# Substitutions in a nanobody designed against an Ericales SHSP domain

The nanobody covered a surface with two parts: a loop rich in charged residues, and neighbouring strands that offered backbone hydrogen bonds and hydrophobic side chains. This surface belonged to an SHSP domain-containing protein from Ericales.

Target sequence: MGNLQGTFSAAVVLSGSAAIGKNGPIVGLVDMGESGDCYFFRVALPGVRRDTDDFTCKIESNGKVKIAGITTTGEKTVYKNHHKFEMLSANLCPPGHFSISFKLPGPVNQFQFSGNLGADGILEGVIKKS

Starting nanobody (VHH): EVQLVESGGGLVQTGDSLRLSCAASGSSSDISQMAWFRQAPGKQRELVARVYPGNINEYADFAKVRFTISRDTAKQTVYLQMSSLRPEDTAVYYCAVRGGLRSYWGQGTQVTVSS

Predicted structure:
Amino acid sequence: MGNLQGTFSAAVVLSGSAAIGKNGPIVGLVDMGESGDCYFFRVALPGVRRDTDDFTCKIESNGKVKIAGITTTGEKTVYKNHHKFEMLSANLCPPGHFSISFKLPGPVNQFQFSGNLGADGILEGVIKKS
Amino acid sequence: EVQLVESGGGLVQTGDSLRLSCAASGSSSDISQMAWFRQAPGKQRELVARVYPGNINEYADFAKVRFTISRDTAKQTVYLQMSSLRPEDTAVYYCAVRGGLRSYWGQGTQVTVSS
């Protein structure tokens, strides 16, 4: 019998694009892109709480980006559809405060930033180079 | 202590555009999120769009293509640009903001889209 410390393991079969993905933390994986005038980034933020004051994204002119918020996944007990579930594994990010920092390839105009937090949990940002 | 003044609602025809605005005043607290919700007759209130600090947006699925949220931080004003309006967009639209760990709601503005 499995337990919640990761000894429970179900077989997971991946195919297609799911099999090509890079391993890493579920919250905080970052991809970056560049055009002539702008940088682009995507950040994986599944389970980040949206209806609080805690979600922030701060960008400095040197290209440093800091994202902070609260995750709500990884509970040991879940109430869903009138059922109480005891979780058998804990592979998602545990609930709590988080911070993600990374640096864009060069300096930016922090006042010309636009972001979108999708329902899929991906934050996309576009920011003008300085 | 935050006061919200909504404007821009009204009666329009299918295919028309409207721009809603909501000005927040009377607060020295930090306004964090500003959002639009709507409630159609007989339905629950639902999120339309939200803007987070730092110009980060979120949209409901029905709003992604036709609606645009924006914020003027200097005026503490949030806008909702609605285009290609349809009768199913008929609802009372509410402005909501968060500040000082509290949520504040406007009185709502009626949008009616006729065929």

Nothing was tested at the bench, and all structures and effects on binding were computed predictions. Residues were numbered sequentially along each chain, without an antibody numbering scheme.

The target's loop ran from Arg50 to Phe55 and met all three of the binder's complementarity-determining regions (CDRs). CDR2 also lay along the target's Phe113 to Leu117 strand. Each round altered the best design so far, and substitutions were carried forward only where stated.

## Round 1: p.Asp30Ser/p.Asn57Thr

The binder's Asp30 (CDR1) had no stable target contact, while Asn57 (CDR2) paired its backbone with target Gly115 and Leu117. The predicted effect on binding was essentially null. Ser30 remained unengaged, and Thr57 kept the pairing while adding hydrogen bonds to Gly115 and Asn116. These may merely have replaced bonds to water.

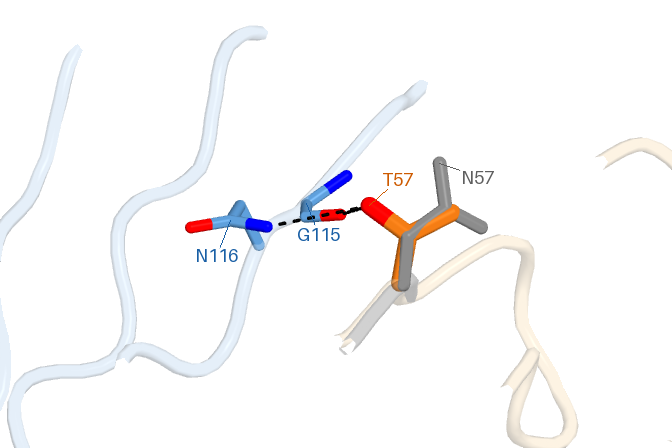
The p.Asn57Thr substitution beside target Gly115 and Asn116, with the old side chain gray, the new one orange and target residues blue. Only one of the repeated predictions is pictured each time, with dashes for its possible hydrogen bonds; the text counts only contacts that most of the models share.

## Round 2: p.Tyr52Phe/p.Asn57Trp

The binder's Tyr52 (CDR2) hydrogen-bonded to the backbone of target Arg50 and packed against Arg50, Phe55 and Leu117; Asn57 supplied backbone pairing. The computed verdict was little change in binding. Phe52 kept the packing without the hydrogen bond. Trp57 preserved the pairing, bonded to target Ser114 and Gly115, and rested on Gly115 and Asn116, displacing a contact of binder Ile56 with Asn116. Position 57 appeared to work mainly through its backbone.

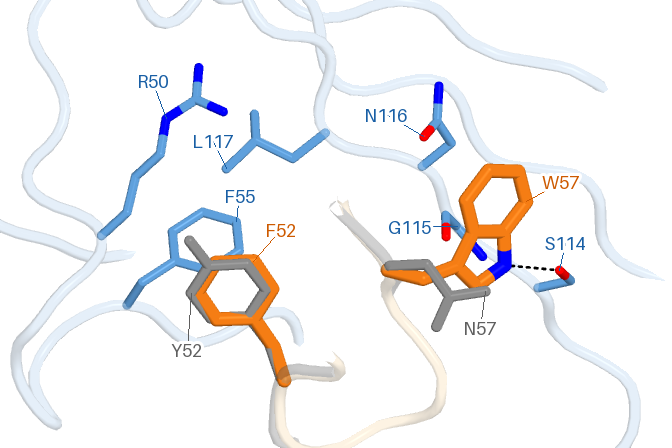
The p.Tyr52Phe/p.Asn57Trp substitutions with target Arg50, Phe55 and Ser114 to Leu117.

## Round 3: p.Arg98Asn

The binder's Arg98 (CDR3) formed a salt bridge with target Asp53. With asparagine there, predicted affinity fell sharply. The variant could not be placed reliably, probably because a short, neutral side chain lacked the reach and charge to engage the acidic loop.

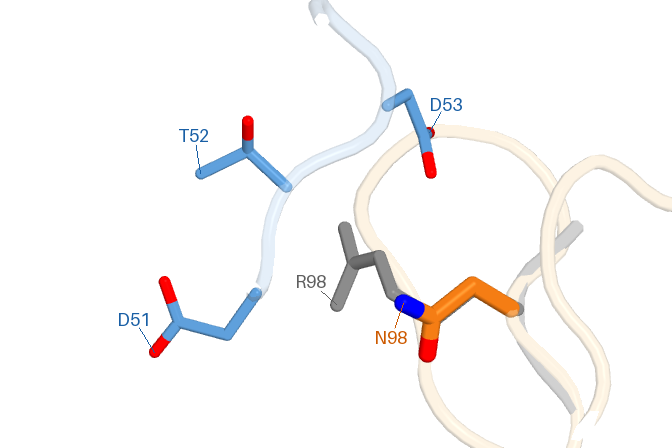
The p.Arg98Asn variant, overlaid on the earlier pose, with target Asp51, Thr52 and Asp53.

## Round 4: p.Tyr52Ile

Isoleucine replaced the binder's ring that lay against target Arg50, Phe55 and Leu117. The predicted effect on binding was strongly unfavorable. No dependable complex emerged, suggesting that a branched hydrophobic group could not substitute for a flat aromatic face.

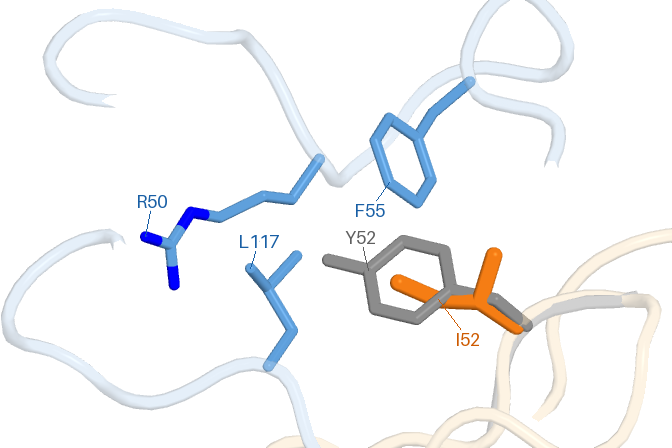
The p.Tyr52Ile substitution with target Arg50, Phe55 and Leu117.

## Round 5: p.Ile56Tyr

The binder's Ile56 (CDR2) nestled among target Phe55, Cys57, Phe113, Gly115, Asn116 and Leu123. The modelled verdict for tyrosine was severe impairment of binding. Its placement was uncertain; a long ring with a polar tip probably did not fit this largely hydrophobic pocket.

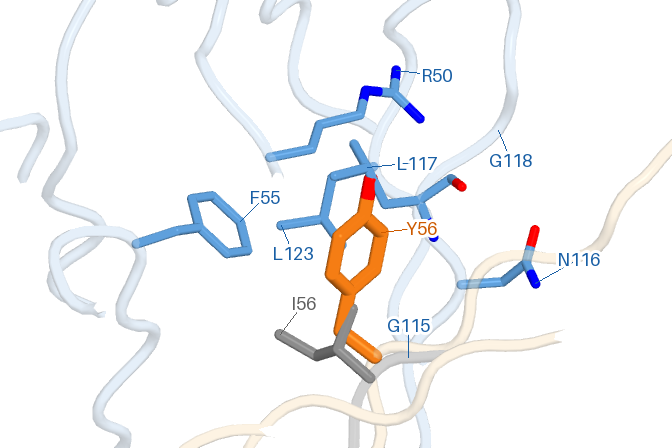
The p.Ile56Tyr variant, overlaid on the earlier pose, with target Phe55, Gly115 to Gly118 and Leu123.

## Round 6: p.Asn55Gly/p.Gly99Arg

The binder's Asn55 (CDR2) hydrogen-bonded to the backbones of target Phe113 and Gly115, whereas Gly99 (CDR3) made no lasting contact. Predicted affinity fell. Gly55 only grazed Gly115, and Arg99 found no partner. Binder Ile56 gained contact with target Leu117, but binder Arg98 and Leu101 lost their bonds to Asp53. Weaker strand pairing or a disturbed CDR3 could each have been responsible.

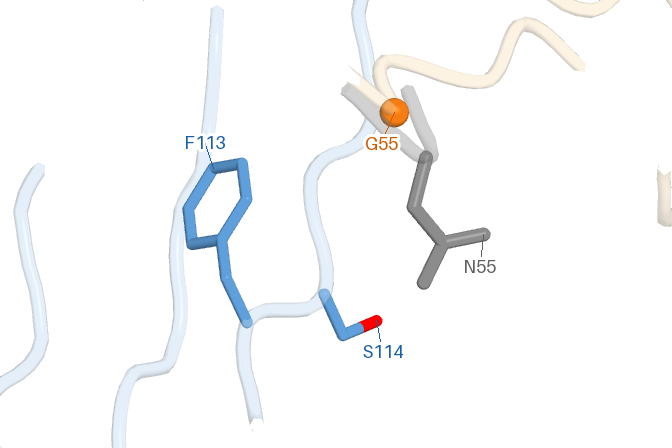
The p.Asn55Gly substitution with target Phe113 and Ser114.

## Round 7: p.Gly54Leu/p.Arg98Asp

The binder's Gly54 (CDR2) lightly touched target Phe113, and Arg98 paired with Asp53. The expected effect on binding was strongly unfavorable, with no trustworthy pose. Placing a negative charge beside the acidic loop could have sufficed, given round 3, so leucine's contribution remained unknown.

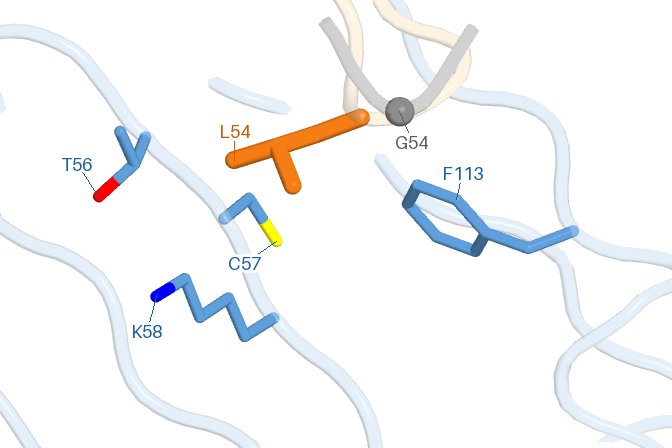
The p.Gly54Leu substitution, overlaid on the earlier pose, with target Thr56, Cys57, Lys58 and Phe113.

## Round 8: p.Gln33Tyr/p.Leu101Tyr

The binder's Gln33 (CDR1) hydrogen-bonded to the backbones of target Arg50 and Thr52. Its Leu101 (CDR3) packed against Asp53 and bonded to it through the main chain. The computed verdict was improved binding, and both substitutions were carried forward.

Tyr33 bonded to target Asp51 and packed against Asp51 and Thr52. Tyr101 retained the Asp53 contacts and added packing and a hydrogen bond with Asp54. The binder's Arg50 gained a bond to the backbone of the target's Arg50, binder Arg98 a salt bridge to Asp51, and binder Gly100 a backbone bond to Asp53. Binder Ser32 lost its bond to Asp53, and Ile56 its contact with Asn116. Tyrosine plausibly suited this loop by covering it while donating hydrogen bonds to carboxylates, although neither substitution was tested alone.

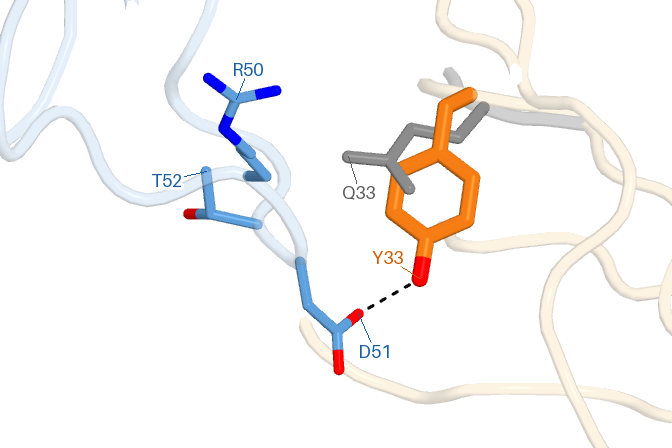
The p.Gln33Tyr substitution with target Arg50, Asp51 and Thr52.

## Round 9: p.Tyr52Ser

The binder's Tyr52 still contacted target Arg50, Phe55 and Leu117. With serine, predicted affinity fell far below that of the best design so far. No convincing pose was found; a hydroxyl on so short a side chain presumably left the ring's space empty.

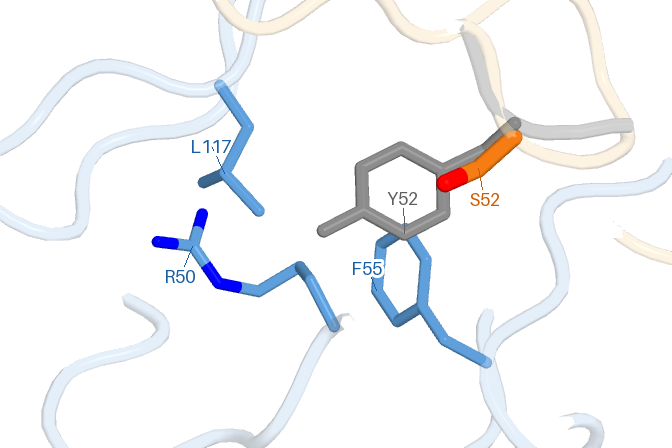
The p.Tyr52Ser substitution with target Arg50, Phe55 and Leu117.

## Round 10: p.Tyr52Val/p.Asn57Ser

This pair replaced the same binder ring and the residue paired with target Gly115 and Leu117. The predicted effect on binding was highly unfavorable, and the complex was poorly defined. Because position 57 had accepted threonine and tryptophan, loss of the ring was the likelier cause.

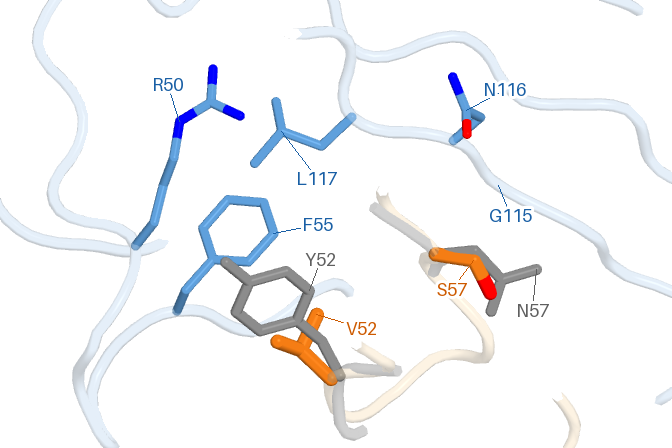
The p.Tyr52Val/p.Asn57Ser variant, overlaid on the earlier pose, with target Arg50, Phe55 and Gly115 to Leu117.

## Round 11: p.Arg50Leu/p.Ile56Leu

The binder's Arg50 (CDR2) bonded to the backbone of the target's Arg50, while binder Ile56 occupied the hydrophobic pocket. The modelled verdict was greatly impaired binding. Without a reliable pose or single substitutions, removal of a hydrogen-bond donor could not be separated from altered branching in the pocket.

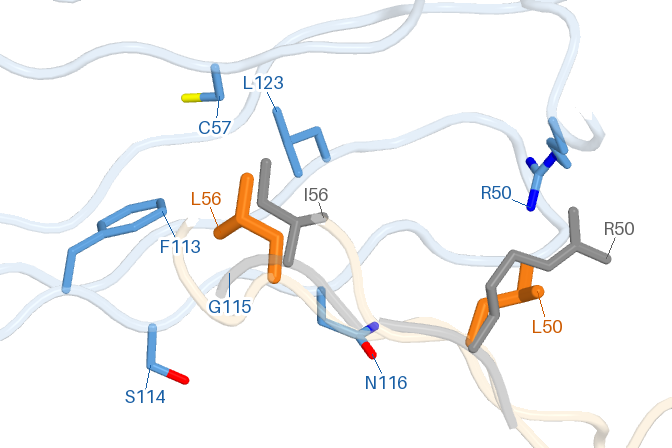
The p.Arg50Leu/p.Ile56Leu variant, overlaid on the earlier pose, with target Arg50, Cys57, Phe113 to Asn116 and Leu123.

## Round 12: p.Tyr52Phe

This substitution removed only the binder hydroxyl that bonded to the backbone of target Arg50. Predicted affinity stayed about level. Phe52 still packed against target Arg50, Phe55 and Leu117, although binder Tyr33 and Arg98 lost their polar links to Asp51. The ring thus seemed more important than its hydroxyl.

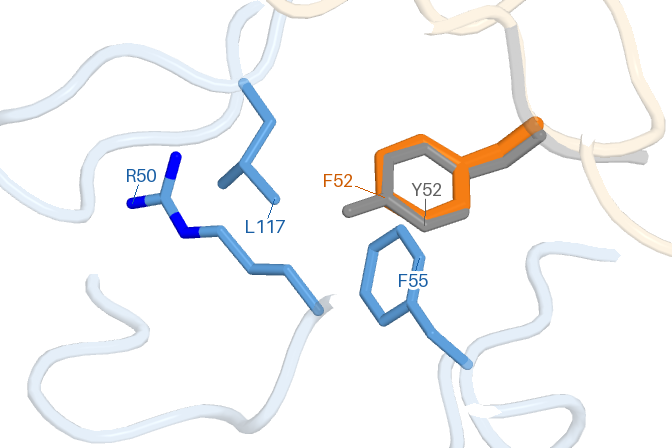
The p.Tyr52Phe substitution with target Arg50, Phe55 and Leu117.

## Round 13: p.Tyr52Thr

Threonine replaced the binder's tyrosine beside target Arg50, Phe55 and Leu117. The computed effect on binding was strongly unfavorable. The binder had no assured position, again consistent with a need for aromatic packing.

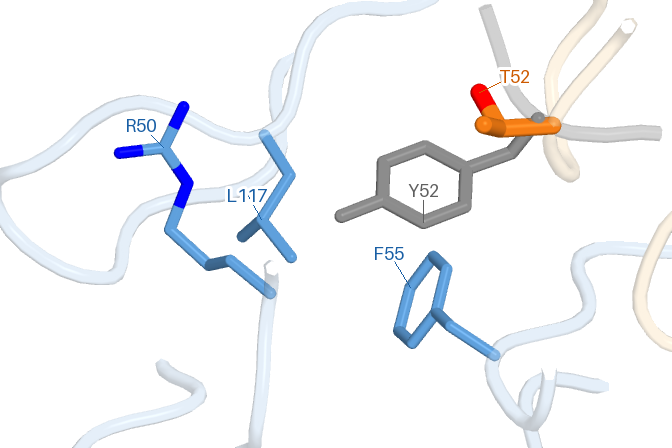
The p.Tyr52Thr substitution with target Arg50, Phe55 and Leu117.

## Round 14: p.Ser103Ala

The binder's Ser103 (CDR3) only brushed target Asp51. The predicted verdict was no appreciable change in binding. Ala103 made no persistent contact, while binder Arg98 gained packing against target Thr52. The serine was probably too peripheral to matter.

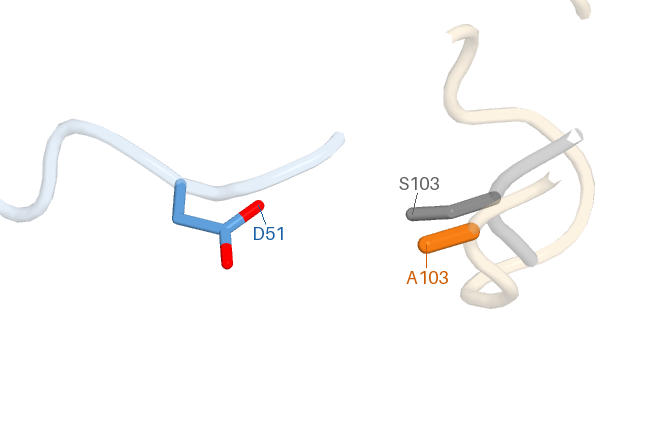
The p.Ser103Ala substitution with target Asp51.

## Round 15: p.Gly54Pro

The binder's Gly54 made only glancing contact with target Phe113. With proline, predicted affinity rose, and the substitution was carried forward. Pro54 packed against target Cys57 and Phe113. Binder Asn55 also settled against Phe113, Ser32 regained its bond to Asp53, and Ile56 its contact with Asn116. Binder Tyr33, Tyr52 and Ile56 lost packing against target Thr52, Leu117 and Phe55, respectively. Proline probably covered hydrophobic surface that glycine had left open, and may have stiffened the CDR2 turn.

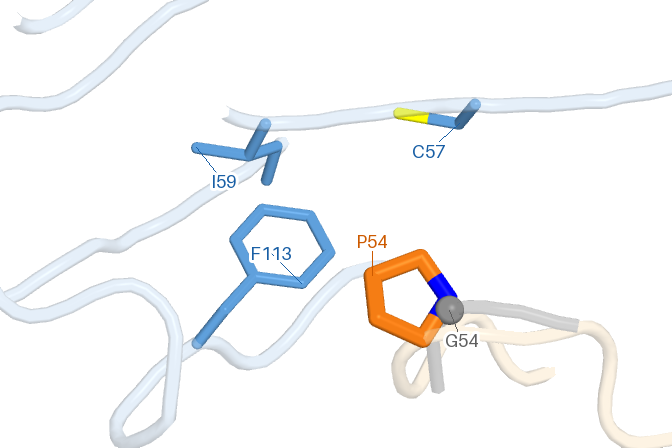
The p.Gly54Pro substitution with target Cys57, Ile59 and Phe113.

## Round 16: p.Arg50Gly/p.Tyr52Gln

Both binder residues bonded to the backbone of target Arg50; the arginine also packed against Asp51, and the tyrosine against Phe55. The expected effect on binding was severely unfavorable, with no credible pose. Losing the ring could have explained this, leaving the arginine's role unresolved.

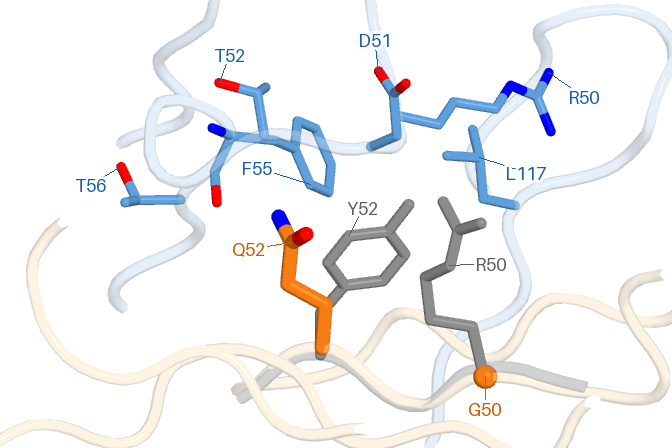
The p.Arg50Gly/p.Tyr52Gln variant, overlaid on the earlier pose, with target Arg50 to Thr52, Phe55 and Leu117.

## Round 17: p.Glu58Asp

The binder's Glu58 (CDR2) formed a salt bridge with target Arg50. The modelled verdict was roughly unchanged binding. Asp58 kept the bridge, with minor contact gains for binder Tyr33 and Arg50. The target's flexible arginine presumably accommodated the shorter acid.

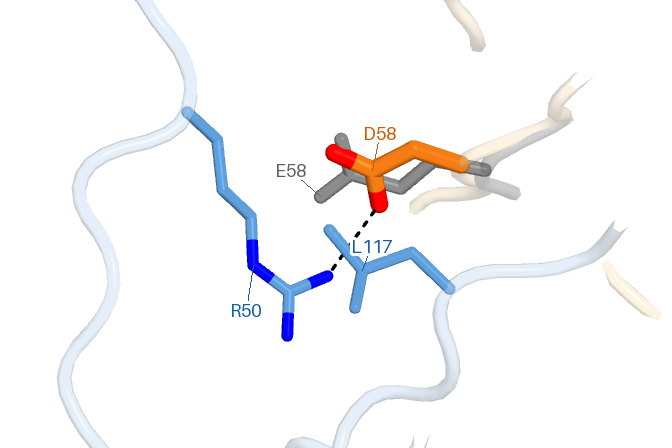
The p.Glu58Asp substitution with target Arg50 and Leu117.

## The resulting design and the target's preferences

The best design overall carried p.Gln33Tyr/p.Gly54Pro/p.Leu101Tyr. Its interface was modelled with confidence, and its predicted binding was far better than that of the starting nanobody.

Final sequence: EVQLVESGGGLVQTGDSLRLSCAASGSSSDISYMAWFRQAPGKQRELVARVYPPNINEYADFAKVRFTISRDTAKQTVYLQMSSLRPEDTAVYYCAVRGGYRSYWGQGTQVTVSS

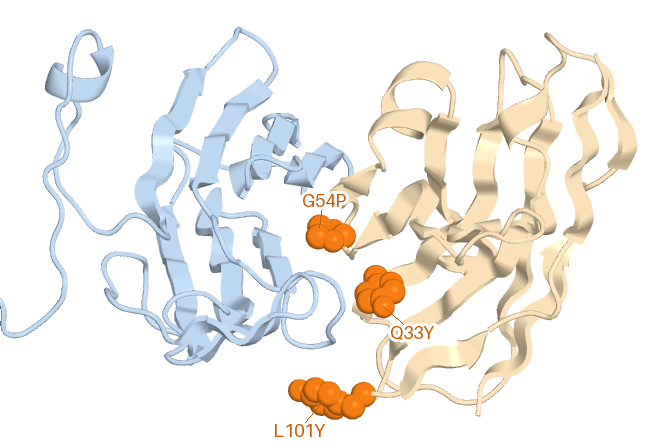
The whole final complex, with the target pale blue, the binder pale orange and side chains differing from the start as orange spheres.

At the target's loop, the predictions favored binder Arg98 opposite Asp53, with tyrosines at 33 and 101, supported only as a pair, covering Asp51, Asp53 and Asp54. Binder position 52 needed an aromatic ring against target Phe55, and either acid at binder position 58 could meet target Arg50.

On the strands, the predictions favored binder Pro54 against target Cys57 and Phe113, Ile56 in the pocket, and backbone pairing through positions 55 and 57, the latter tolerating varied side chains. Binder Arg50 and Asn55 seemed worth keeping, though neither was changed alone. The substitutions to avoid were non-aromatic residues at binder position 52, tyrosine at 56, and short neutral or acidic residues at 98.